Mutations in a minibinder against a streptococcal DUF3284 protein

The target was a DUF3284 domain-containing protein from Streptococcus.

Target sequence: MEVIVSKTTHLSPETLFAVLKKSLKEDYIANTQQNLADSDVKEGLTFVKNYGKNHQNSVRVLVSSFVENHRYEALFSSNRGSQVILYELTSLGDGKTMLRLKQETIPASFVQNLNDYLMSFLFKKSLKRQLSAQLTALINAAS

Starting binder sequence: SKEEQLEELAEQYAEVLSNPGASEEEIEKLLSKVYKTIKKLKGKEVAEKVIEMFEHVSDSGEINREFLGQ

Modelled complex:
Amino acid sequence: MEVIVSKTTHLSPETLFAVLKKSLKEDYIANTQQNLADSDVKEGLTFVKNYGKNHQNSVRVLVSSFVENHRYEALFSSNRGSQVILYELTSLGDGKTMLRLKQETIPASFVQNLNDYLMSFLFKKSLKRQLSAQLTALINAAS
Amino acid sequence: SKEEQLEELAEQYAEVLSNPGASEEEIEKLLSKVYKTIKKLKGKEVAEKVIEMFEHVSDSGEINREFLGQ
């Protein structure tokens, strides 16, 4: 299941991407207790993130694409399934940036031939709200 | 109709999931209604997988919020 949202902002790609890079470094440090050199913030970076009330849930993070000021993609893998999160930043040429966020959500067991339309119907609205809020949070953090 | 009932439940769940102050009791009631409705429409196996997917979507929301500082 795939959901895409976008927003236009007067913030530069450089300003927005600096927040994404800082967030990734902070996430890495918080979950590994190790520092991360700037040269290691790149495609192929991987670590385990713990989350939830008792830190009982875990997800493996893999940075699957990292293009400075343009693109950040990460794969999250757990026993519940996988997620692909993609941020894209595009200069529109009039002092505006298009900020695009895509999430692909893949469950561990297929919810199969029984009704992919039903699953899309139930979950796309929730995901659109989450991703729109995420873009707003990114813009606010960069402001 | 049953489809309209599912639409309303999905809407309510999306609103609750977007609200970090929502109670666990509220979430559990909505999931129970979703489970019962899907079980009647599509059977137990589909209903169980729908609940797993709601949990997976809830996990992604937490991960995304933490990424940007809470």

All structures and effects on binding described here were computed, not measured.

The first trial changed Glu24 to His in the binder's second helix, and left predicted binding about the same. Glu24 had formed a salt bridge with the target's Lys53, whereas histidine simply rested against it. The charge pair therefore seemed dispensable, and the starting design remained the reference, the best design so far.

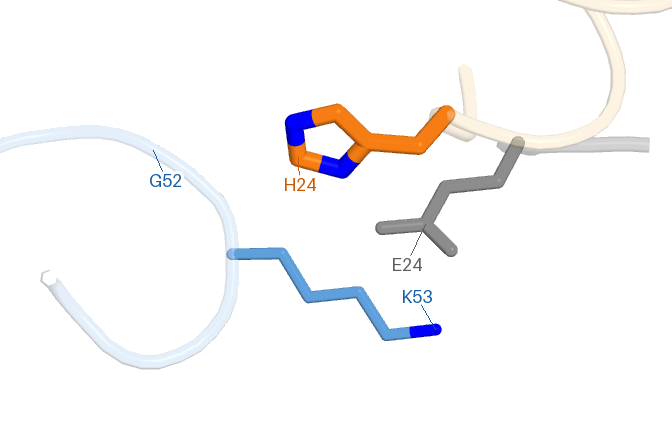
Glu24 to His beside Gly52 and Lys53, with the old binder laid onto the new pose, the old side chain in gray, the new in orange and target residues in blue. Here and below, any dashes link polar atoms that lie close in one sampled model; the discussion ignores those that don't recur across predictions.

Trial 2 combined Leu17 to Ile with Glu66 to Asp, and no real change in strength was expected. In the first helix, either residue at position 17 only grazed the target. In the third, Asp66 preserved the salt bridge to the target's Lys49, although it lay near the like charge of the target's Asp27. Neither mutation was kept.

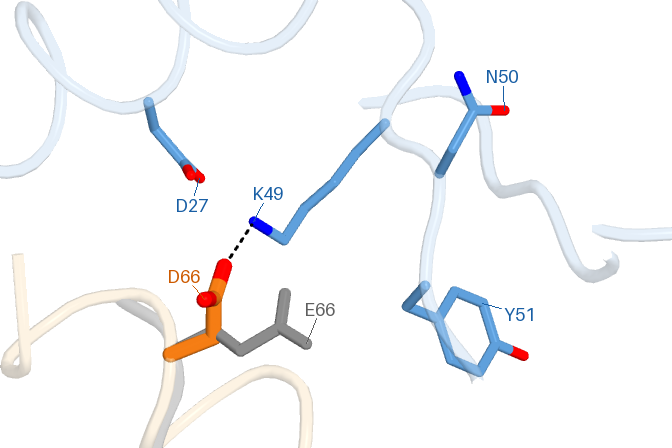
Glu66 to Asp, with the target's Asp27, Lys49 and Tyr51.

Changing Glu62 to Asp in trial 3 made little difference to predicted binding. The shorter side chain still touched the target's loop at Gly52 but lost its hydrogen bond to the backbone there. The binder's Glu66 picked up such a bond, perhaps compensating, and the reference stayed as it was.

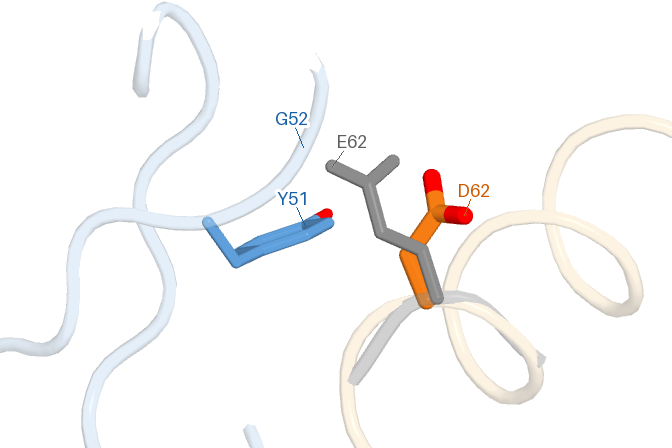
Glu62 to Asp next to the target's Tyr51 and Gly52.

With Phe67 to Tyr, trial 4 gave what was expected to be a weaker binder. Phe67, late in the third helix, had nestled among the target's Leu20, Ser23, Leu24 and Tyr72. Tyrosine gained a hydrogen bond to Tyr72 and contact with Asp27, but lost Leu20. The added hydroxyl probably disturbed the fit in this largely hydrophobic pocket, and phenylalanine was retained.

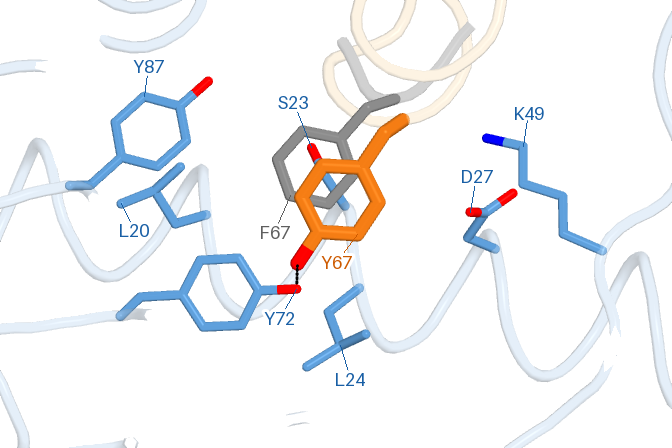
Phe67 to Tyr among the target's Leu20, Ser23, Leu24, Asp27 and Tyr72.

Trial 5 paired Arg65 to Leu with Phe67 to Gln, and the variant was expected to bind far more weakly. It could not be placed reliably on the target, so its contacts were unknown. Arg65 had only brushed the target's Gln134, which made the loss of the Phe67 ring the likelier cause, though the two effects were not separated.

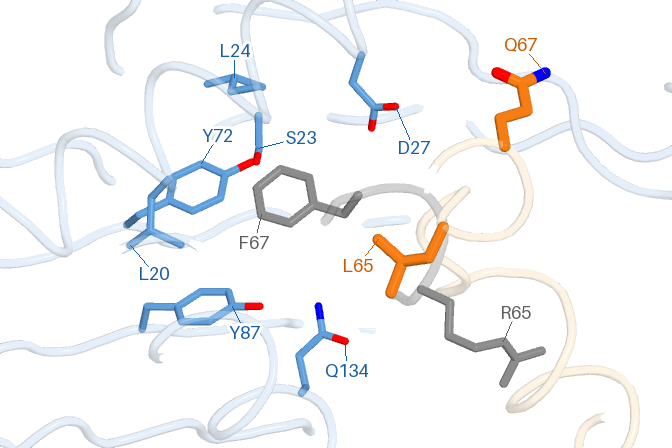
Phe67 to Gln and Arg65 to Leu, laid onto the earlier design's pose, with the target's Leu20, Leu24, Tyr72 and Gln134.

Glu7 to Ile and Met53 to Gln, made together in trial 6, were predicted to weaken binding. Ile7 lay against the target's Phe121, as the glutamate had. Met53 had reached from the third helix to the target's Thr105, Pro107, Met119 and Phe123, of which glutamine kept only Phe123. A polar amide may have suited this mostly nonpolar patch poorly, but the binder's Glu11 also lost its salt bridge to the target's Arg129. The pair was discarded.

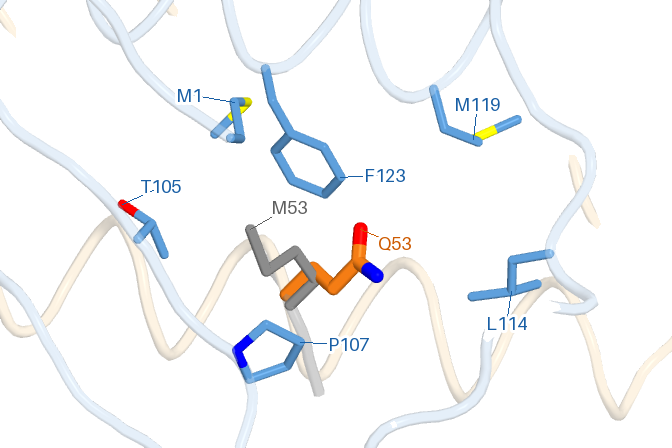
Met53 to Gln, with the target's Thr105, Pro107, Met119 and Phe123.

In trial 7, Val46 to Glu accompanied Phe67 to Gln, and a much weaker binder was expected. No dependable arrangement of the complex emerged. Val46, in the third helix, had touched the target's Leu114, so both mutations put polar groups where hydrophobic contacts had been, and either could have done harm.

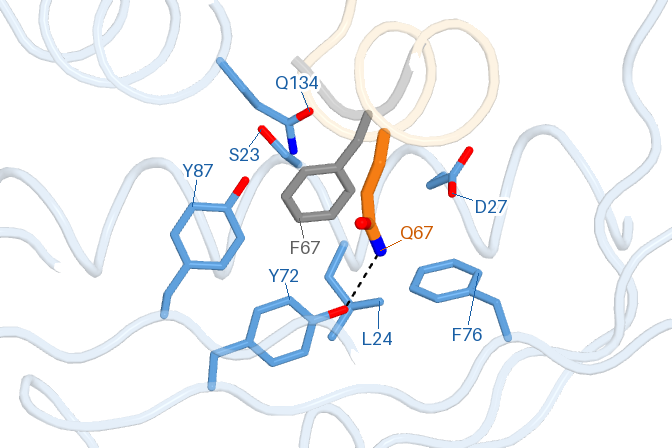
Phe67 to Gln near the target's Ser23, Leu24 and Tyr72.

Trial 8 introduced Glu24 to Asp and Phe67 to Met, and predicted binding fell sharply. The binder's position was too uncertain for contacts to be read. Aspartate shortened the side chain that had paired with the target's Lys53, while methionine replaced a rigid ring with a flexible chain. Their shares of the loss were unknown.

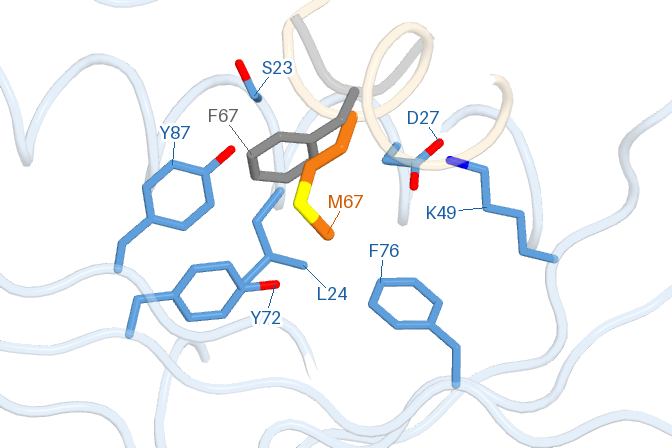
Phe67 to Met near the target's Ser23, Leu24 and Tyr72.

His56 to Gln and Leu68 to Gln made up trial 9, whose product was expected to be a far weaker binder. His56, midway along the third helix, had fitted against the target's Arg80 to Gln83 and Thr105, hydrogen bonding to the backbone of Ser82 and Ile106. Leu68 had met the target's helix at Gln134, Ala137 and Leu138. Glutamine may have reproduced neither the ring's shape nor the leucine's nonpolar surface, but the model was too unreliable to tell.

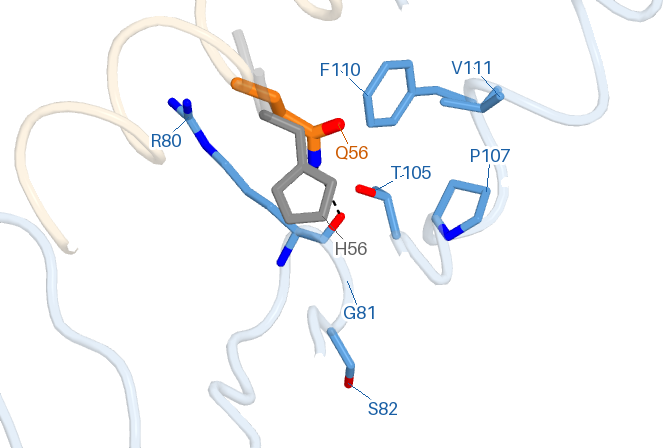
His56 to Gln, with the target's Arg80, Gly81, Ser82 and Thr105.

Trial 10 changed Glu11 to Leu and Arg65 to Tyr, at a large predicted cost to binding. Glu11, in the first helix, had formed salt bridges with the target's Lys125 and Arg129, which leucine could not do. The variant had no trustworthy placement, and since the peripheral Arg65 had also been replaced in trial 5, a role for it could not be excluded. The starting design was still the reference.

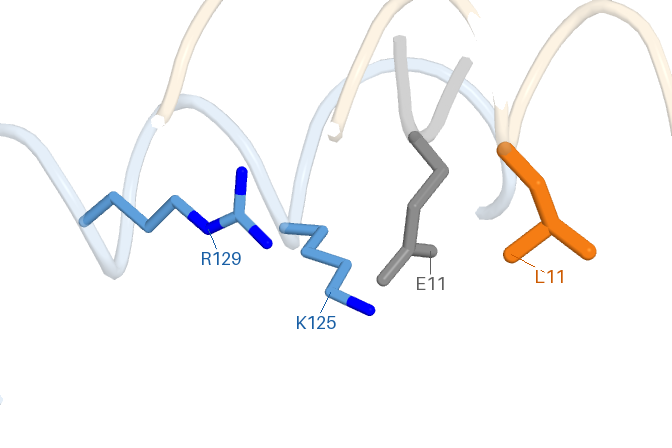
Glu11 to Leu, laid onto the earlier design's pose, with the target's Lys125 and Arg129.

Trial 11 combined Lys49 to Arg with Ser60 to Gln, and the result was expected to be a stronger binder. The binder's Lys49 had hydrogen bonded to the target's Ser109 and touched Val111, whereas arginine lay against Gln112. Ser60 had touched the target's Gln83 and hydrogen bonded to Gln103 and Gln130. Glutamine gave up those bonds but spread across Phe76, Gln83, Ile85 and Gln103 on the target's strands, plausibly filling space that serine had left empty. Neither mutation could be credited alone, and both entered the new reference.

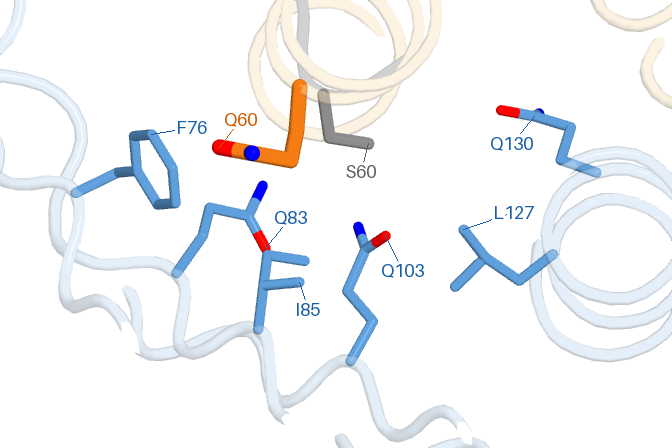
Ser60 to Gln among the target's Phe76, Gln83, Ile85, Gln103 and Gln130.

Arg49 to Phe followed in trial 12 and was expected to give a much weaker binder, whose position on the target was left unresolved. Arginine's one contact, with the target's Gln112, hardly explained so large a loss. Lysine and arginine had both been accommodated, which suggested that this third-helix position preferred a flexible, positively charged side chain to an aromatic ring.

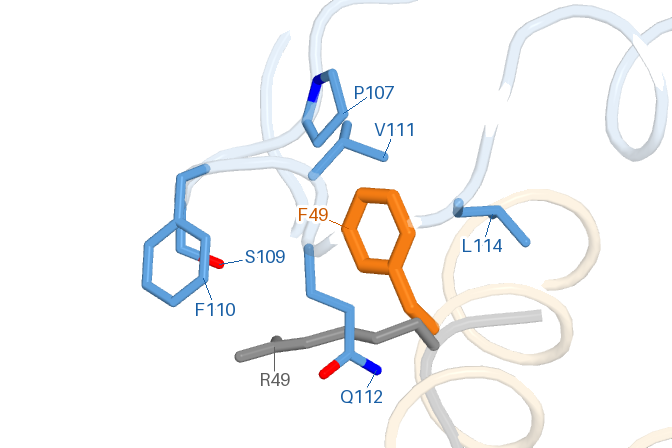
Arg49 to Phe, laid onto the earlier design's pose, near the target's Ser109, Val111 and Gln112.

In trial 13, Glu62 to Gln with Phe67 to Gln greatly weakened predicted binding. Gln62 lost the hydrogen bond to the target's Gly52. Gln67 kept its backbone hydrogen bond to the target's Ser23 but none of the ring's packing. Because the Gly52 bond had been lost without penalty in trial 3, the vacated pocket was the more probable cause.

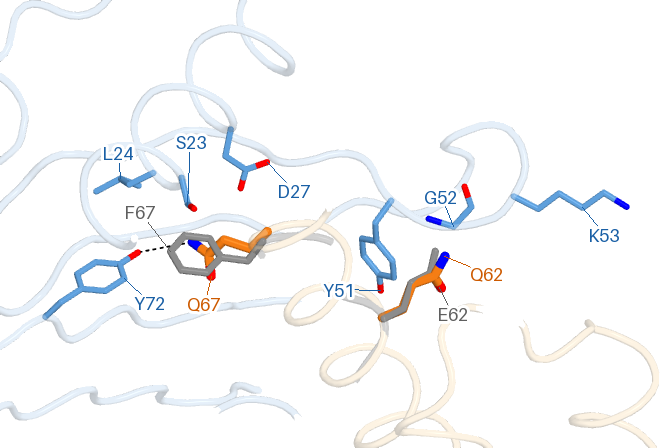
Phe67 to Gln and Glu62 to Gln, with the target's Ser23, Leu24, Tyr51, Gly52 and Tyr72.

Trial 14 tested Phe67 to Met alone, and this variant was expected to bind more weakly than the reference. Methionine reached the target's Leu20, Ser23 and Tyr72 but missed Leu24. Hydrophobic character was apparently not enough, as only phenylalanine had contacted both leucines, and it was again retained.

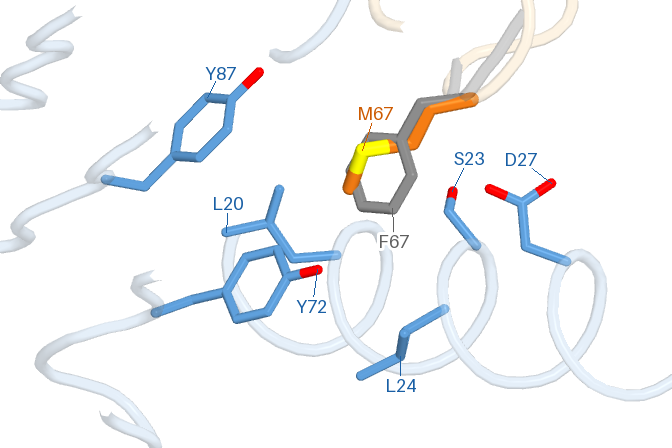
Phe67 to Met among the target's Leu20, Ser23, Leu24 and Tyr72.

Ser18 to Thr, in trial 15, left the expected strength essentially unchanged. In the first helix, threonine's extra methyl group turned a glancing approach to the target's Arg129 and Gln130 into closer contact. Meanwhile the binder's Tyr13 and Val50 lost contact with the target's Phe123 and Leu122, respectively, possibly offsetting any gain. Serine stayed.

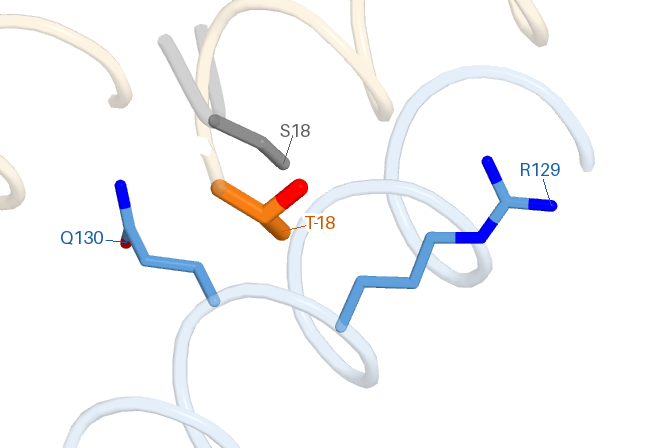
Ser18 to Thr beside the target's Arg129 and Gln130.

Trial 16 replaced Asn64 with Ser in the third helix, yielding what was expected to be a weaker binder. The backbone hydrogen bond to the target's Gln134 survived, but the hydrogen bond to its Gln103 did not. Serine was probably too short to reach that partner, so asparagine was kept.

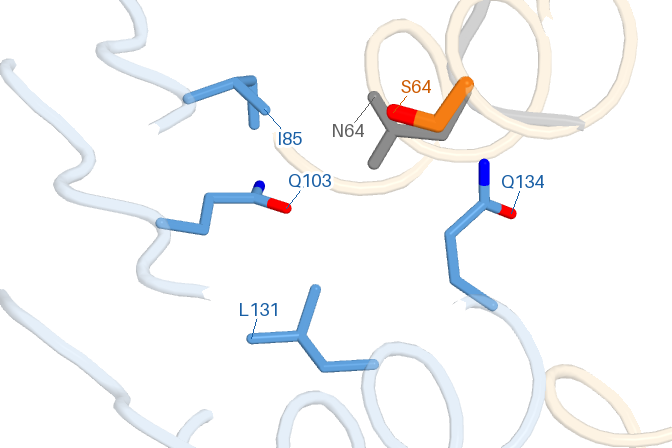
Asn64 to Ser, with the target's Gln103 and Gln134.

Glu52 to Met and Gln60 to Arg were combined in trial 17, and far weaker binding was predicted. The complex could not be modelled with confidence. Glu52 had lain at the margin, near the target's Arg80, while Gln60 had rested on its Phe76 and Ile85. A longer, charged side chain may have been hard to bury there, although that mutation was not isolated.

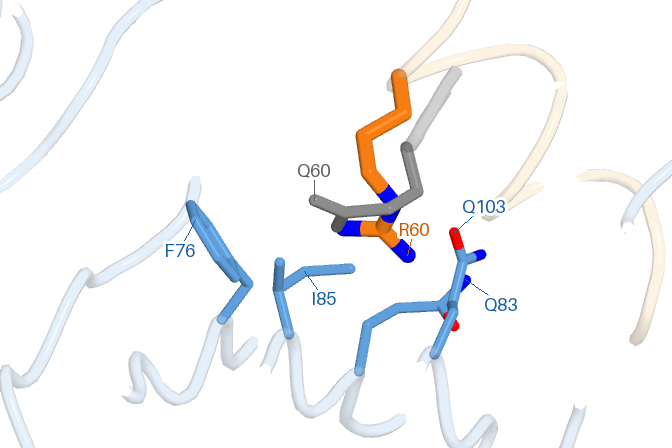
Gln60 to Arg, laid onto the earlier design's pose, with the target's Phe76, Gln83, Ile85 and Gln103.

With Glu66 to Val in trial 18, the design was expected to be a much weaker binder, and no reliable complex was obtained. Valine could not form the salt bridge to the target's Lys49 that both glutamate and aspartate had made, suggesting that the negative charge mattered. Its branched side chain may also have suited the helix poorly. The design from trial 11 remained the reference.

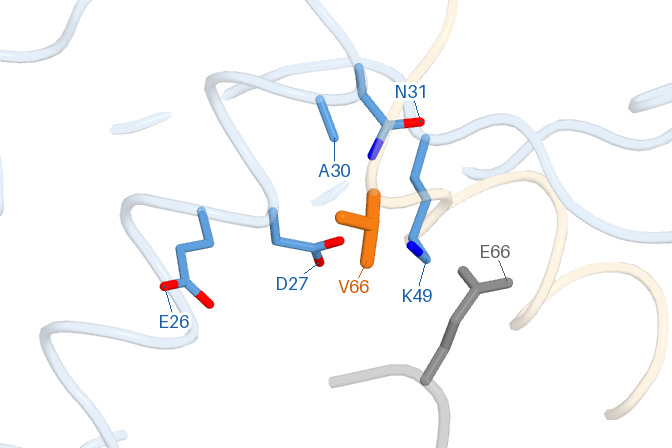
Glu66 to Val, laid onto the earlier design's pose, near the target's Asp27 and Lys49.

Trial 19 changed Tyr13 to Met, and the variant was expected to be a far stronger binder. From the first helix, Tyr13 had touched the target's Phe123 and Ser126, whereas methionine settled against Leu122 and Phe123. The binder's Leu17 gained contact with the target's Phe123 and Ser126, and the binder's Ala14 with Lys125. The slimmer, flexible side chain probably let the two helices fit together more closely, and the mutation was kept.

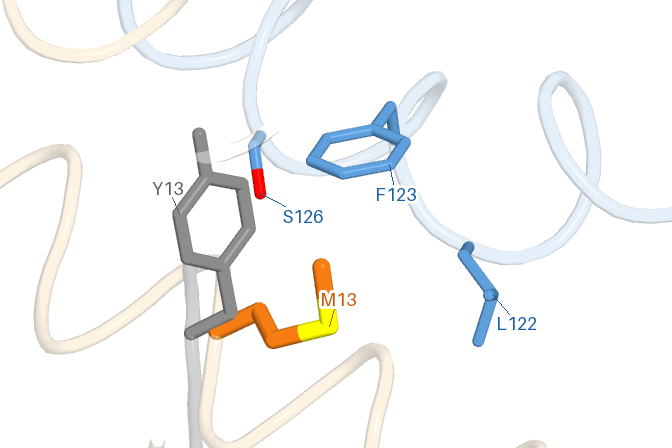
Tyr13 to Met, with the target's Leu122, Phe123 and Ser126.

This design was the best overall. It carried Tyr13 to Met, Lys49 to Arg and Ser60 to Gln, had a confidently modelled interface, and was expected to bind far more strongly than the starting design.

Final binder sequence: SKEEQLEELAEQMAEVLSNPGASEEEIEKLLSKVYKTIKKLKGKEVAERVIEMFEHVSDQGEINREFLGQ

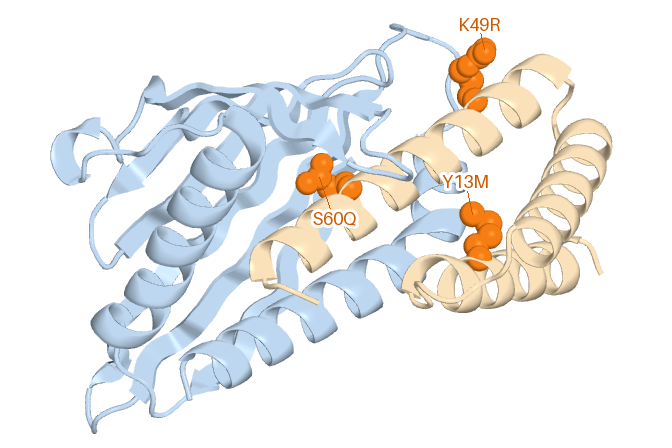
The final complex, with the target in pale blue, the binder in pale orange and the side chains that differ from the start as orange spheres.

Taken together, the predictions favored a binder that covered two hydrophobic regions of the target. The pocket formed by Leu20, Leu24 and Tyr72 preferred phenylalanine at binder position 67 to tyrosine or methionine, and every variant with glutamine there was predicted to bind far more weakly. The surface around the target's Leu122 and Phe123 favored methionine over tyrosine at binder position 13, alongside the binder's nonpolar Leu17, Val50, Met53, Phe54 and Val57.

Among the binder's polar residues, the predictions favored Asn64 for reaching the target's Gln103, an acid at position 66 for the target's Lys49, and Gln60 together with Arg49. Glu11, Met53, His56 and Leu68 seemed worth preserving, though each was changed only as part of a pair. Positions 17, 18, 24 and 62 tolerated at least one modest substitution without gain. The changes to avoid were polar groups in the hydrophobic regions, phenylalanine at position 49, serine at 64, valine at 66 and, less certainly, arginine at 60.